Researcher: A methionine sits in a loop near the end of our target, just ahead of a flexible stretch of serine and glycine. The protein is a MoaD/ThiS family member from a Chloroflexota bacterium, and the binder is a helical miniprotein of 93 residues.

Target: MTPDVIATVRIRIRPYADFGRFFSAEPGQTCVVSIEEGATVGDLLEAHGIEASVRVTLGVNNQLAARETQLKDGDNLEVLAPMSGGSTQ

Starting binder: SPAAEARRIMRQTLRDIISNLSDFYEDPSPENRRRVVANLEVLRDQVEGYGRADLLEIVESMERAVYSPNAAYLVLRDAHKLLDALAVLDAAD

Predicted starting complex, target first:
Amino acid sequence: MTPDVIATVRIRIRPYADFGRFFSAEPGQTCVVSIEEGATVGDLLEAHGIEASVRVTLGVNNQLAARETQLKDGDNLEVLAPMSGGSTQ
Amino acid sequence: SPAAEARRIMRQTLRDIISNLSDFYEDPSPENRRRVVANLEVLRDQVEGYGRADLLEIVESMERAVYSPNAAYLVLRDAHKLLDALAVLDAAD
């Protein structure tokens, strides 16, 4: 591994509800992961087994975010159950 | 048990809050904010009656957050913190 050659960012993740199982986090714990600079929230989620089709509500640094949101070093990511769970699929 | 029933009731109020937050996020009108605030007043009474300061602190955070610029997200996050805390108490019961 050569972090100086391949730039990475460190992301703090706090999953809620049952999302902790995707990050090997104890209930209520934050975990820290590294991912390539330029990666999106969606890239990070898929890397941890949360497929694009899984409905989630996402927060980055205390603000609502999307899977397309680009991650920066030191960002805090929160993964929550969807706010509007629509009555249709 | 009375404690489990109280937690069930708080959980129902939290579900109502989350539902009204969805409407508020889509349409941040004063009416939709008032609906969330009314839910928070009910929740506060329930949590005060339950008697745990740590749960009450979360409600107080929600009450402050509902007037912040990113209210829908912050109130939602606090609602999930409280739901997770109730789940821990359920498992300990």
């Amino acid at each position: 591994m050569t972090p100086d050659v391949i730039a990475t960012v460190r992301i703090r993740i706090r999953p809620y509800a049952d999302f902790g199982r995707f990050f090997s986090a104890e209930p209520g714990q934050t975990c820290v992961v590294s991912i390539e600079e330029g990666a999106t929230v969606g890239d990070l989620l898929e890397a941890h087994g949360i497929e694009a089709s899984v409905r989630v509500t996402l927060g980055v640094n205390n603000q609502l975010a999307a899977r397309e949101t680009q991650l920066k070093d030191g960002d805090n990511l929160e993964v929550l159950a969807p706010m509007s769970g629509g009555s249709t699929q | 048990s009375p404690a489990a029933e109280a937690r069930r009731i708080m959980r129902q109020t939290l579900r109502d809050i989350i539902s009204n937050l969805s409407d508020f996020y889509e349409d941040p009108s004063p009416e939709n904010r008032r609906r969330v605030v009314a839910n928070l007043e009910v929740l506060r009474d329930q949590v005060e009656g339950y008697g745990r300061a740590d749960l009450l602190e979360i409600v107080e955070s929600m009450e402050r957050a509902v007037y912040s610029p990113n209210a829908a997200y912050l109130v939602l996050r606090d609602a999930h913190k409280l739901l997770d805390a109730l789940a821990v108490l359920d498992a300990a019961d």

How do they meet?

Modeller: All structures and binding effects here are predicted by computation, not measured in a laboratory. That methionine, target M83, touches binder S22 in helix 1 and L76 in helix 4. Helix 4 makes most of the contacts, lying across target strand residues T57, G59, E78 and L80 and reaching the loops around Y16 and N62. This design is our initial reference, meaning the best so far, on which each variant is built.

Researcher: What happens with Y73F and H80F in helix 4?

Modeller: The variant scores level with the reference, so neither replacement is kept. Without its hydroxyl, binder F73 loses the hydrogen bond to target E78, and it leaves Q63 too. Binder F80 retains the histidine's packing on target Y16, L80 and A81 and adds A17. The effects may cancel, or both may be small.

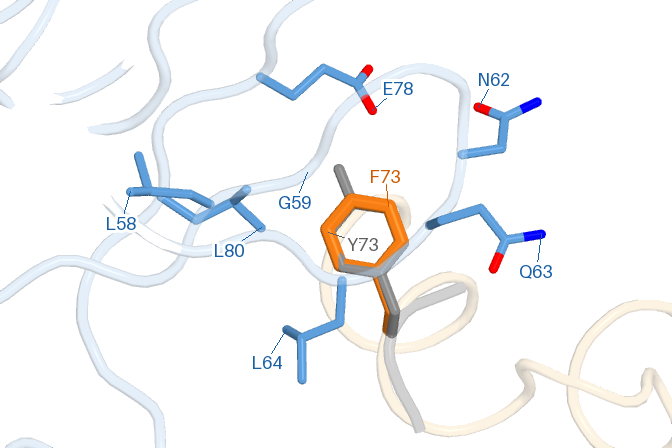
Y73F near target G59, N62, L64 and E78, with the old side chain gray, the new one orange and target residues blue. In every panel, a dashed line is a polar contact in that particular model; the text counts only contacts that most of the models share.

Researcher: And L76Y with H80F?

Modeller: This scores far above the reference and takes its place. Binder Y76 packs on target T57, L80 and M83 as leucine does, but also hydrogen bonds to the backbone of A81 and P82. Binder F80 keeps the histidine's partners, while binder S22, Y73 and R77 pick up contacts. The new bonds make tyrosine the likelier cause, though it is not tested alone.

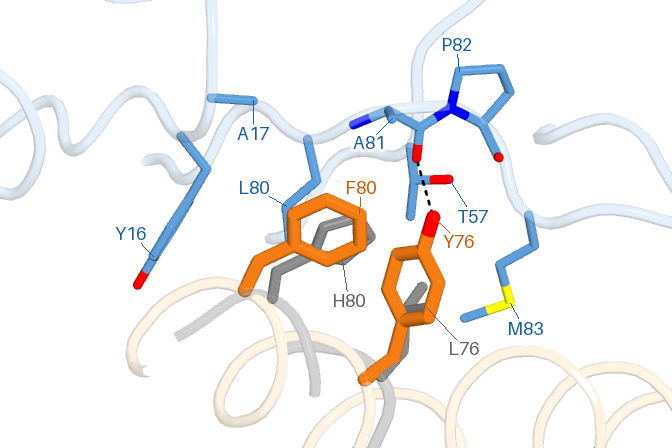
L76Y and H80F among target Y16, L80, A81, P82 and M83.

Researcher: What about S22Y in helix 1, together with Y76A?

Modeller: That pair scores far below the reference. Binder A76 reaches only target M83, giving up T57, L80 and both backbone bonds. Binder Y22 packs on target M83 and S84 but loses serine's hydrogen bond to the S84 backbone. The space left by the missing ring probably costs more than this packing repays.

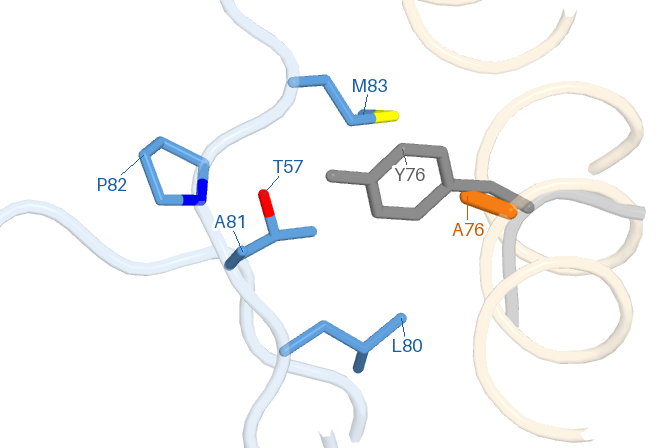
Y76A beside target T57, L80, A81, P82 and M83.

Researcher: How does the binder fare with E26I, R77Y and D84P?

Modeller: It scores far below the reference, with no reliable bound arrangement to inspect. In the reference, binder E26 only grazes target G85, but R77 forms a salt bridge with target E78 and a hydrogen bond to N62, and binder D84 bonds to the backbone of target A17. Removing those polar groups could hurt, as could putting proline in a helix.

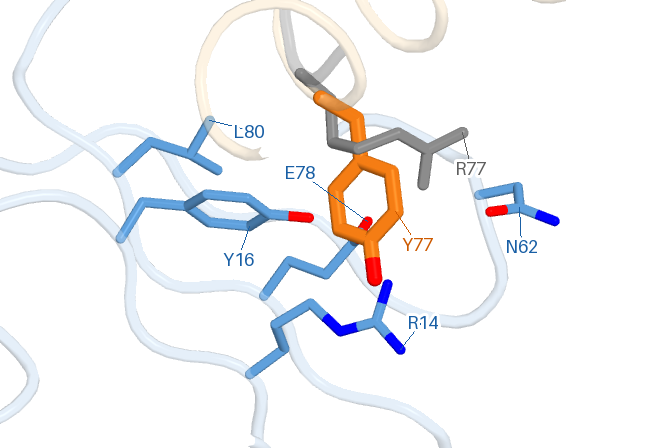
R77Y, laid onto the earlier design's pose, near target Y16, N62 and E78.

Researcher: Suppose two rings grow, with Y73W and F80W?

Modeller: The score is essentially unchanged, and the reference stays. Binder W73 adds target L58 and trades the hydrogen bond to E78 for one to the N62 backbone, while binder W80 adds target A17. However, binder N70 and L74 lose their hold on target N62. Larger rings seem to fit, with no net benefit.

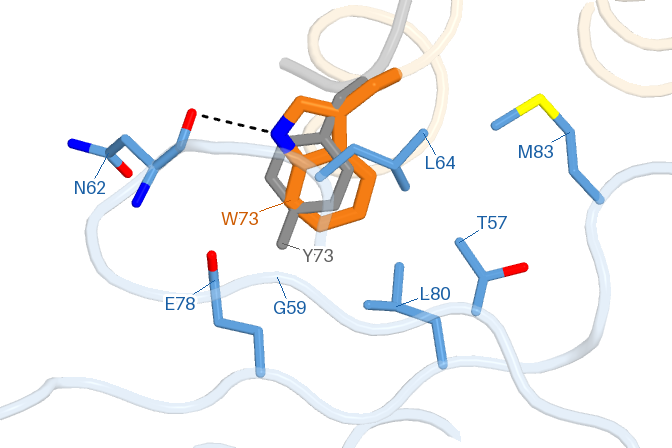
Y73W against target T57, G59, N62, L64 and E78.

Researcher: What do N70Y, in the loop before helix 4, and L74I do?

Modeller: Together they score below the reference. Binder Y70 rests on target Q63 in place of asparagine's hydrogen bond to the N62 backbone, and binder I74 only brushes N62, where leucine packs. Both loosen contact with the same target residue, which plausibly explains the drop.

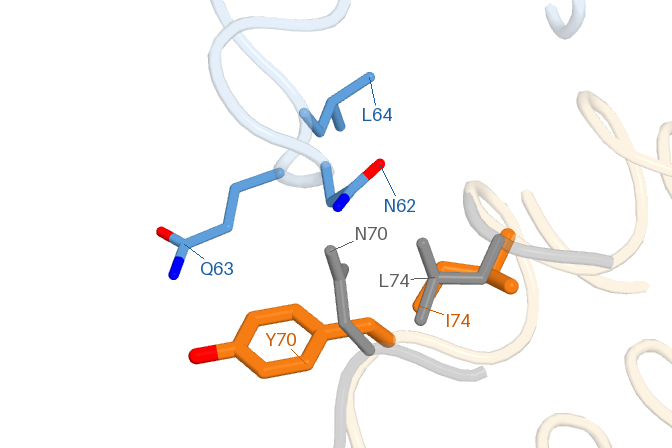
N70Y and L74I beside target N62, Q63 and L64.

Researcher: Consider Y25L in helix 1, with R77Y and D84Y.

Modeller: The result scores far below the reference. Binder Y77 hydrogen bonds to target R14 and Y16, but loses the E78 salt bridge and the N62 bond. Binder L25 scarcely reaches target L64, whereas tyrosine covers L64 and M83. Binder Y84 exchanges the bond to target A17 for packing on P27. The new contacts apparently cannot offset losses at three sites.

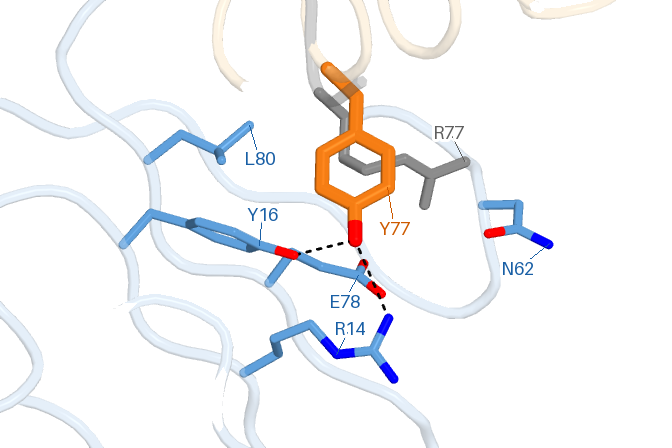
R77Y among target R14, Y16, N62 and E78.

Researcher: And E26R with L74A?

Modeller: These score on a par with the reference and are not carried forward. Binder residue 26 just skims target G85 with either charge. Binder A74 gives up leucine's packing on target N62, suggesting that this contact is dispensable and that N70Y may be the costlier partner of L74I.

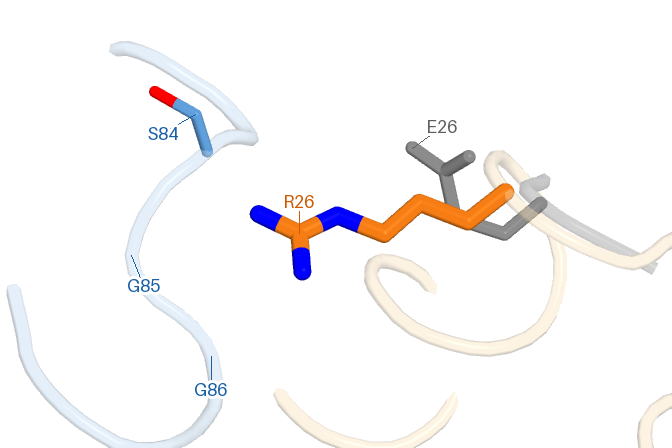
E26R near target S84, G85 and G86.

Researcher: What comes of Y76F and F80M?

Modeller: This variant scores below the reference. Binder F76 still packs on target T57, L80 and M83, but has no hydroxyl to bond with the backbone. Binder M80 holds only target L80, losing Y16 and A81, and binder Y25 slips off target M83. The hydroxyl at 76 and the ring at 80 may both matter, but their shares cannot be separated.

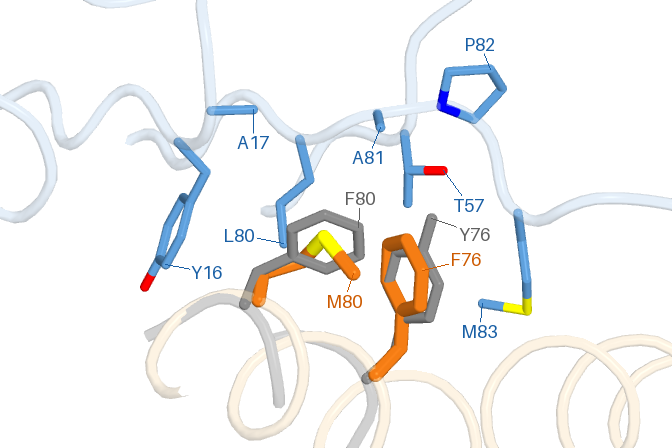
Y76F and F80M near target Y16, L80, A81, P82 and M83.

Researcher: How about L74M and D84N?

Modeller: They score far below the reference. Binder M74 makes only glancing contact with target N62. Binder N84 loses the backbone bond to target A17 and merely brushes Y16, and binder S22 loses its bond to target S84. Since alanine appears tolerated at 74, I suspect D84N: a neutral amide generally accepts hydrogen bonds less strongly than a carboxylate.

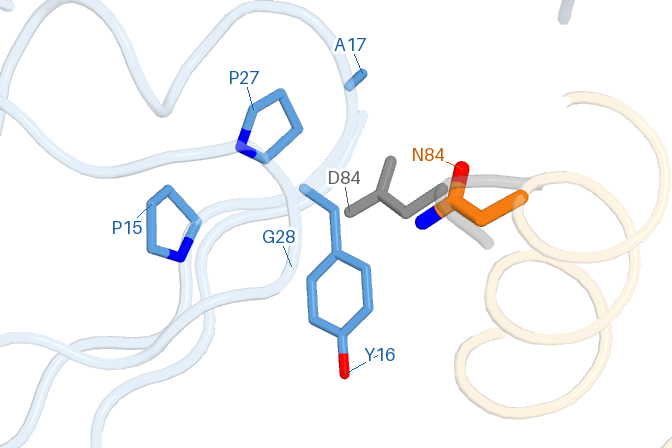
D84N beside target Y16, A17 and P27.

Researcher: What is the effect of Y73V and F80V?

Modeller: The design scores far below the reference, and no dependable complex emerges. In the reference, binder Y73 spreads from target T57 and G59 to the N62 loop, while binder F80 covers target Y16, L80 and A81. Valine is probably too short for such surfaces, and it also favors helices less.

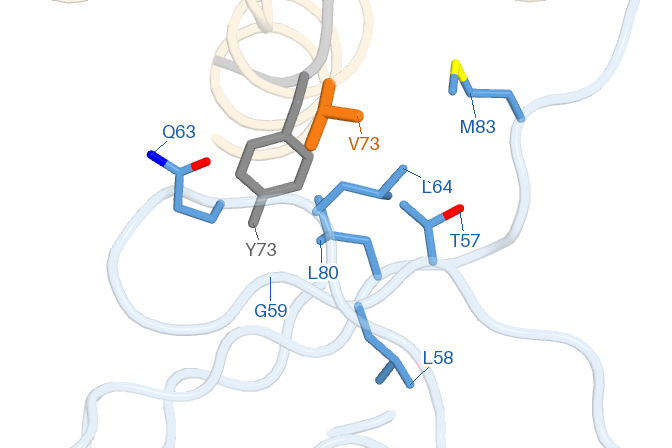
Y73V facing target T57, G59, L64 and L80.

Researcher: Take E26F, L74S and R77T.

Modeller: Against the reference, that scores far below. Neither F26 nor S74 in the binder makes lasting contact. Binder T77 hardly reaches target Y16, E78 and L80, and arginine's salt bridge and N62 bond are gone. As 26 and 74 tolerate other replacements, losing the long, positive side chain is the likeliest explanation.

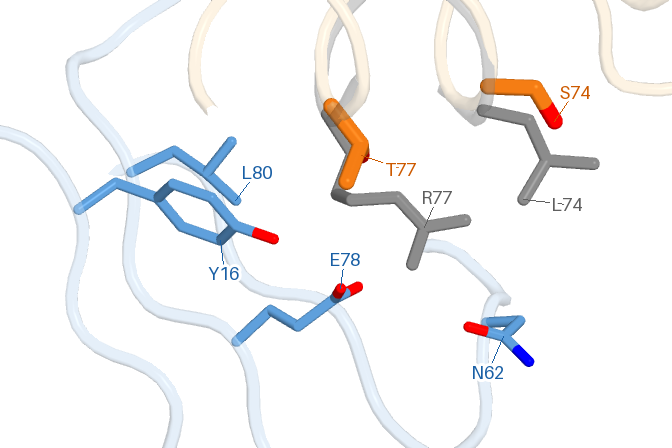
R77T and L74S near target Y16, N62, E78 and L80.

Researcher: Where do Y76E and K81I land?

Modeller: They score far below the reference, and the binder's placement becomes uncertain. Binder K81 has only faint contact with target R14 and Y16 to lose. Glutamate at binder 76, however, would put a charge beside nonpolar target L80 and M83, and cannot donate a hydrogen bond as tyrosine can. That is an inference from the reference structure.

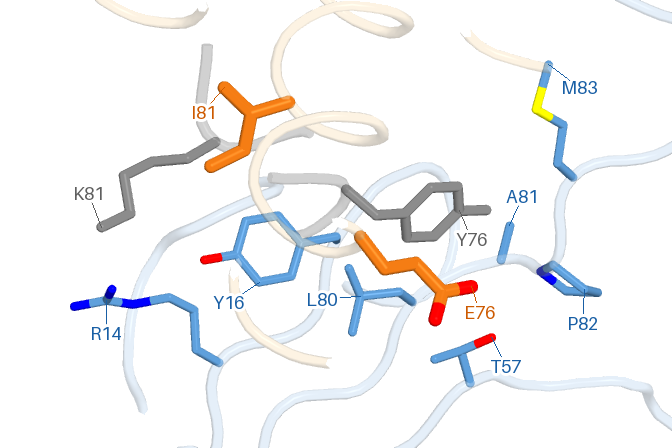
Y76E and K81I near target R14, Y16, L80 and M83.

Researcher: And Y25E, N70E and Y76A?

Modeller: The combination scores far below the reference. Binder A76 again touches only target M83. Binder E25 keeps target L64 but loses M83, and E70 lies against target Q63 without bonding to N62. A new contact between binder I18 and target M83 seems little compensation.

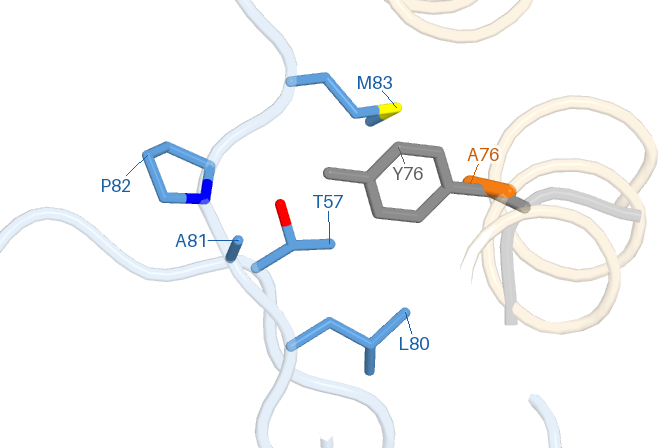
Y76A facing target T57, L80, P82 and M83.

Researcher: What about D16R in helix 1, D45E in helix 2, and Y73F?

Modeller: This one scores above the reference, and all three are carried forward. Binder positions 16 and 45 have no persistent target contact before or after. Binder F73 packs on target T57, G59, N62, Q63 and L64, but loses the E78 bond and L80 contact. Binder S22 shifts its backbone bond from target S84 to M83. These contacts do not explain the gain; altered charge or helix stability might contribute.

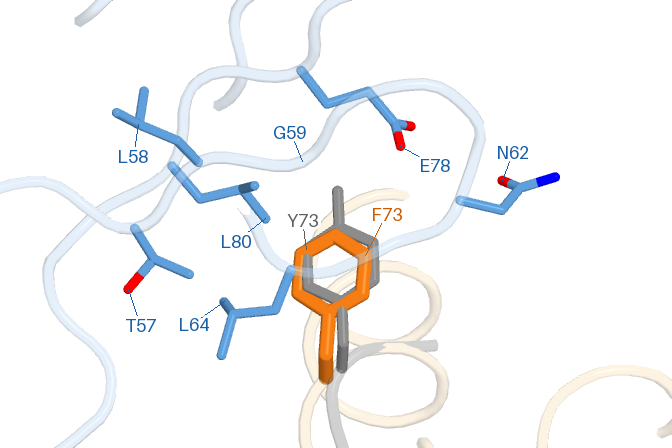
Y73F among target T57, G59, N62, L64 and E78.

Researcher: How do F73I, R77F and K81Q compare?

Modeller: They score far below the new reference, without a trustworthy pose. The binder loses the ring that lies over target G59 and the arginine that pairs with target E78. Either loss would fit the earlier variants, and the effect of K81Q remains unresolved.

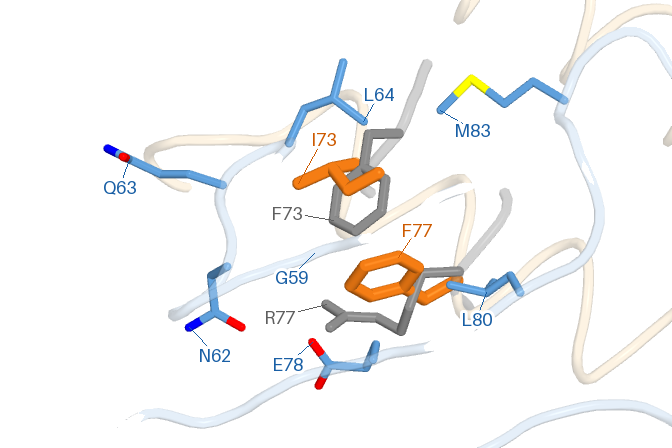
F73I and R77F near target G59, N62, L64 and E78.

Researcher: And F80Y with L82I?

Modeller: The pair scores above the reference and replaces it. Binder Y80 keeps packing on target Y16 and L80 and adds A17, while binder K81 settles against target Y16. Binder S22 loses its bond to target M83, and position 82 stays off the interface. The extra packing may help, although tyrosine shows no new hydrogen bond and I82 could act indirectly.

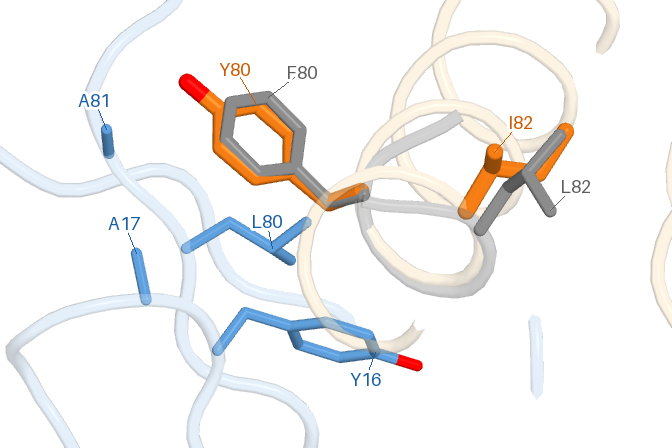
F80Y and L82I, with target Y16, A17, L80 and A81.

Researcher: Which design is best overall?

Modeller: That one. It carries D16R, D45E, Y73F, L76Y, H80Y and L82I, scores far above the start and has a confidently predicted interface.

Final binder: SPAAEARRIMRQTLRRIISNLSDFYEDPSPENRRRVVANLEVLREQVEGYGRADLLEIVESMERAVYSPNAAFLVYRDAYKILDALAVLDAAD

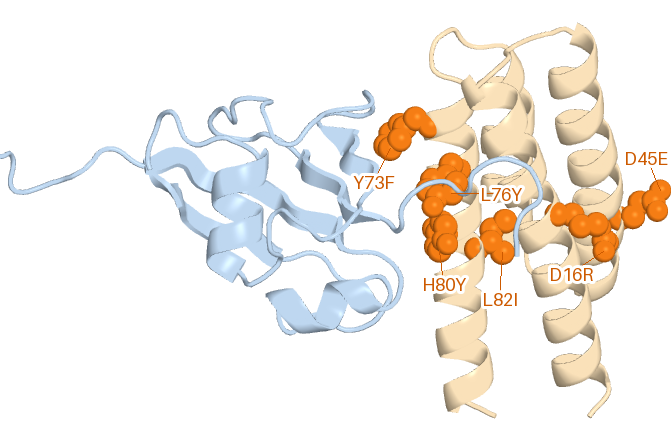
The final complex, with the target pale blue, the binder pale orange and side chains that differ from the start as orange spheres.

Researcher: So what does this target want from a binder?

Modeller: The predictions favor three aromatic side chains along one face of helix 4. Binder 76 suits tyrosine, whose ring packs on target T57, L80 and M83 while its hydroxyl can bond to the backbone. Binder 73 suits a ring over target G59 and the N62 loop, with no need for a hydroxyl. Binder 80 suits a ring against target Y16 and L80, with tyrosine in the best design.

Around these, the predictions favor arginine at binder 77 for target E78 and N62, and aspartate at binder 84, which bonds to the target A17 backbone and, in the final complex, forms a salt bridge with target R14. At the edges, binder N70 and S22 bond to target backbone, and binder Y25 covers target L64 and M83. Binder 26 and 74 appear more permissive.

Although every variant combines replacements, the predicted pattern argues against swapping the three rings for small or aliphatic side chains, placing a negative charge at binder 76, or giving up the charges at binder 77 and 84.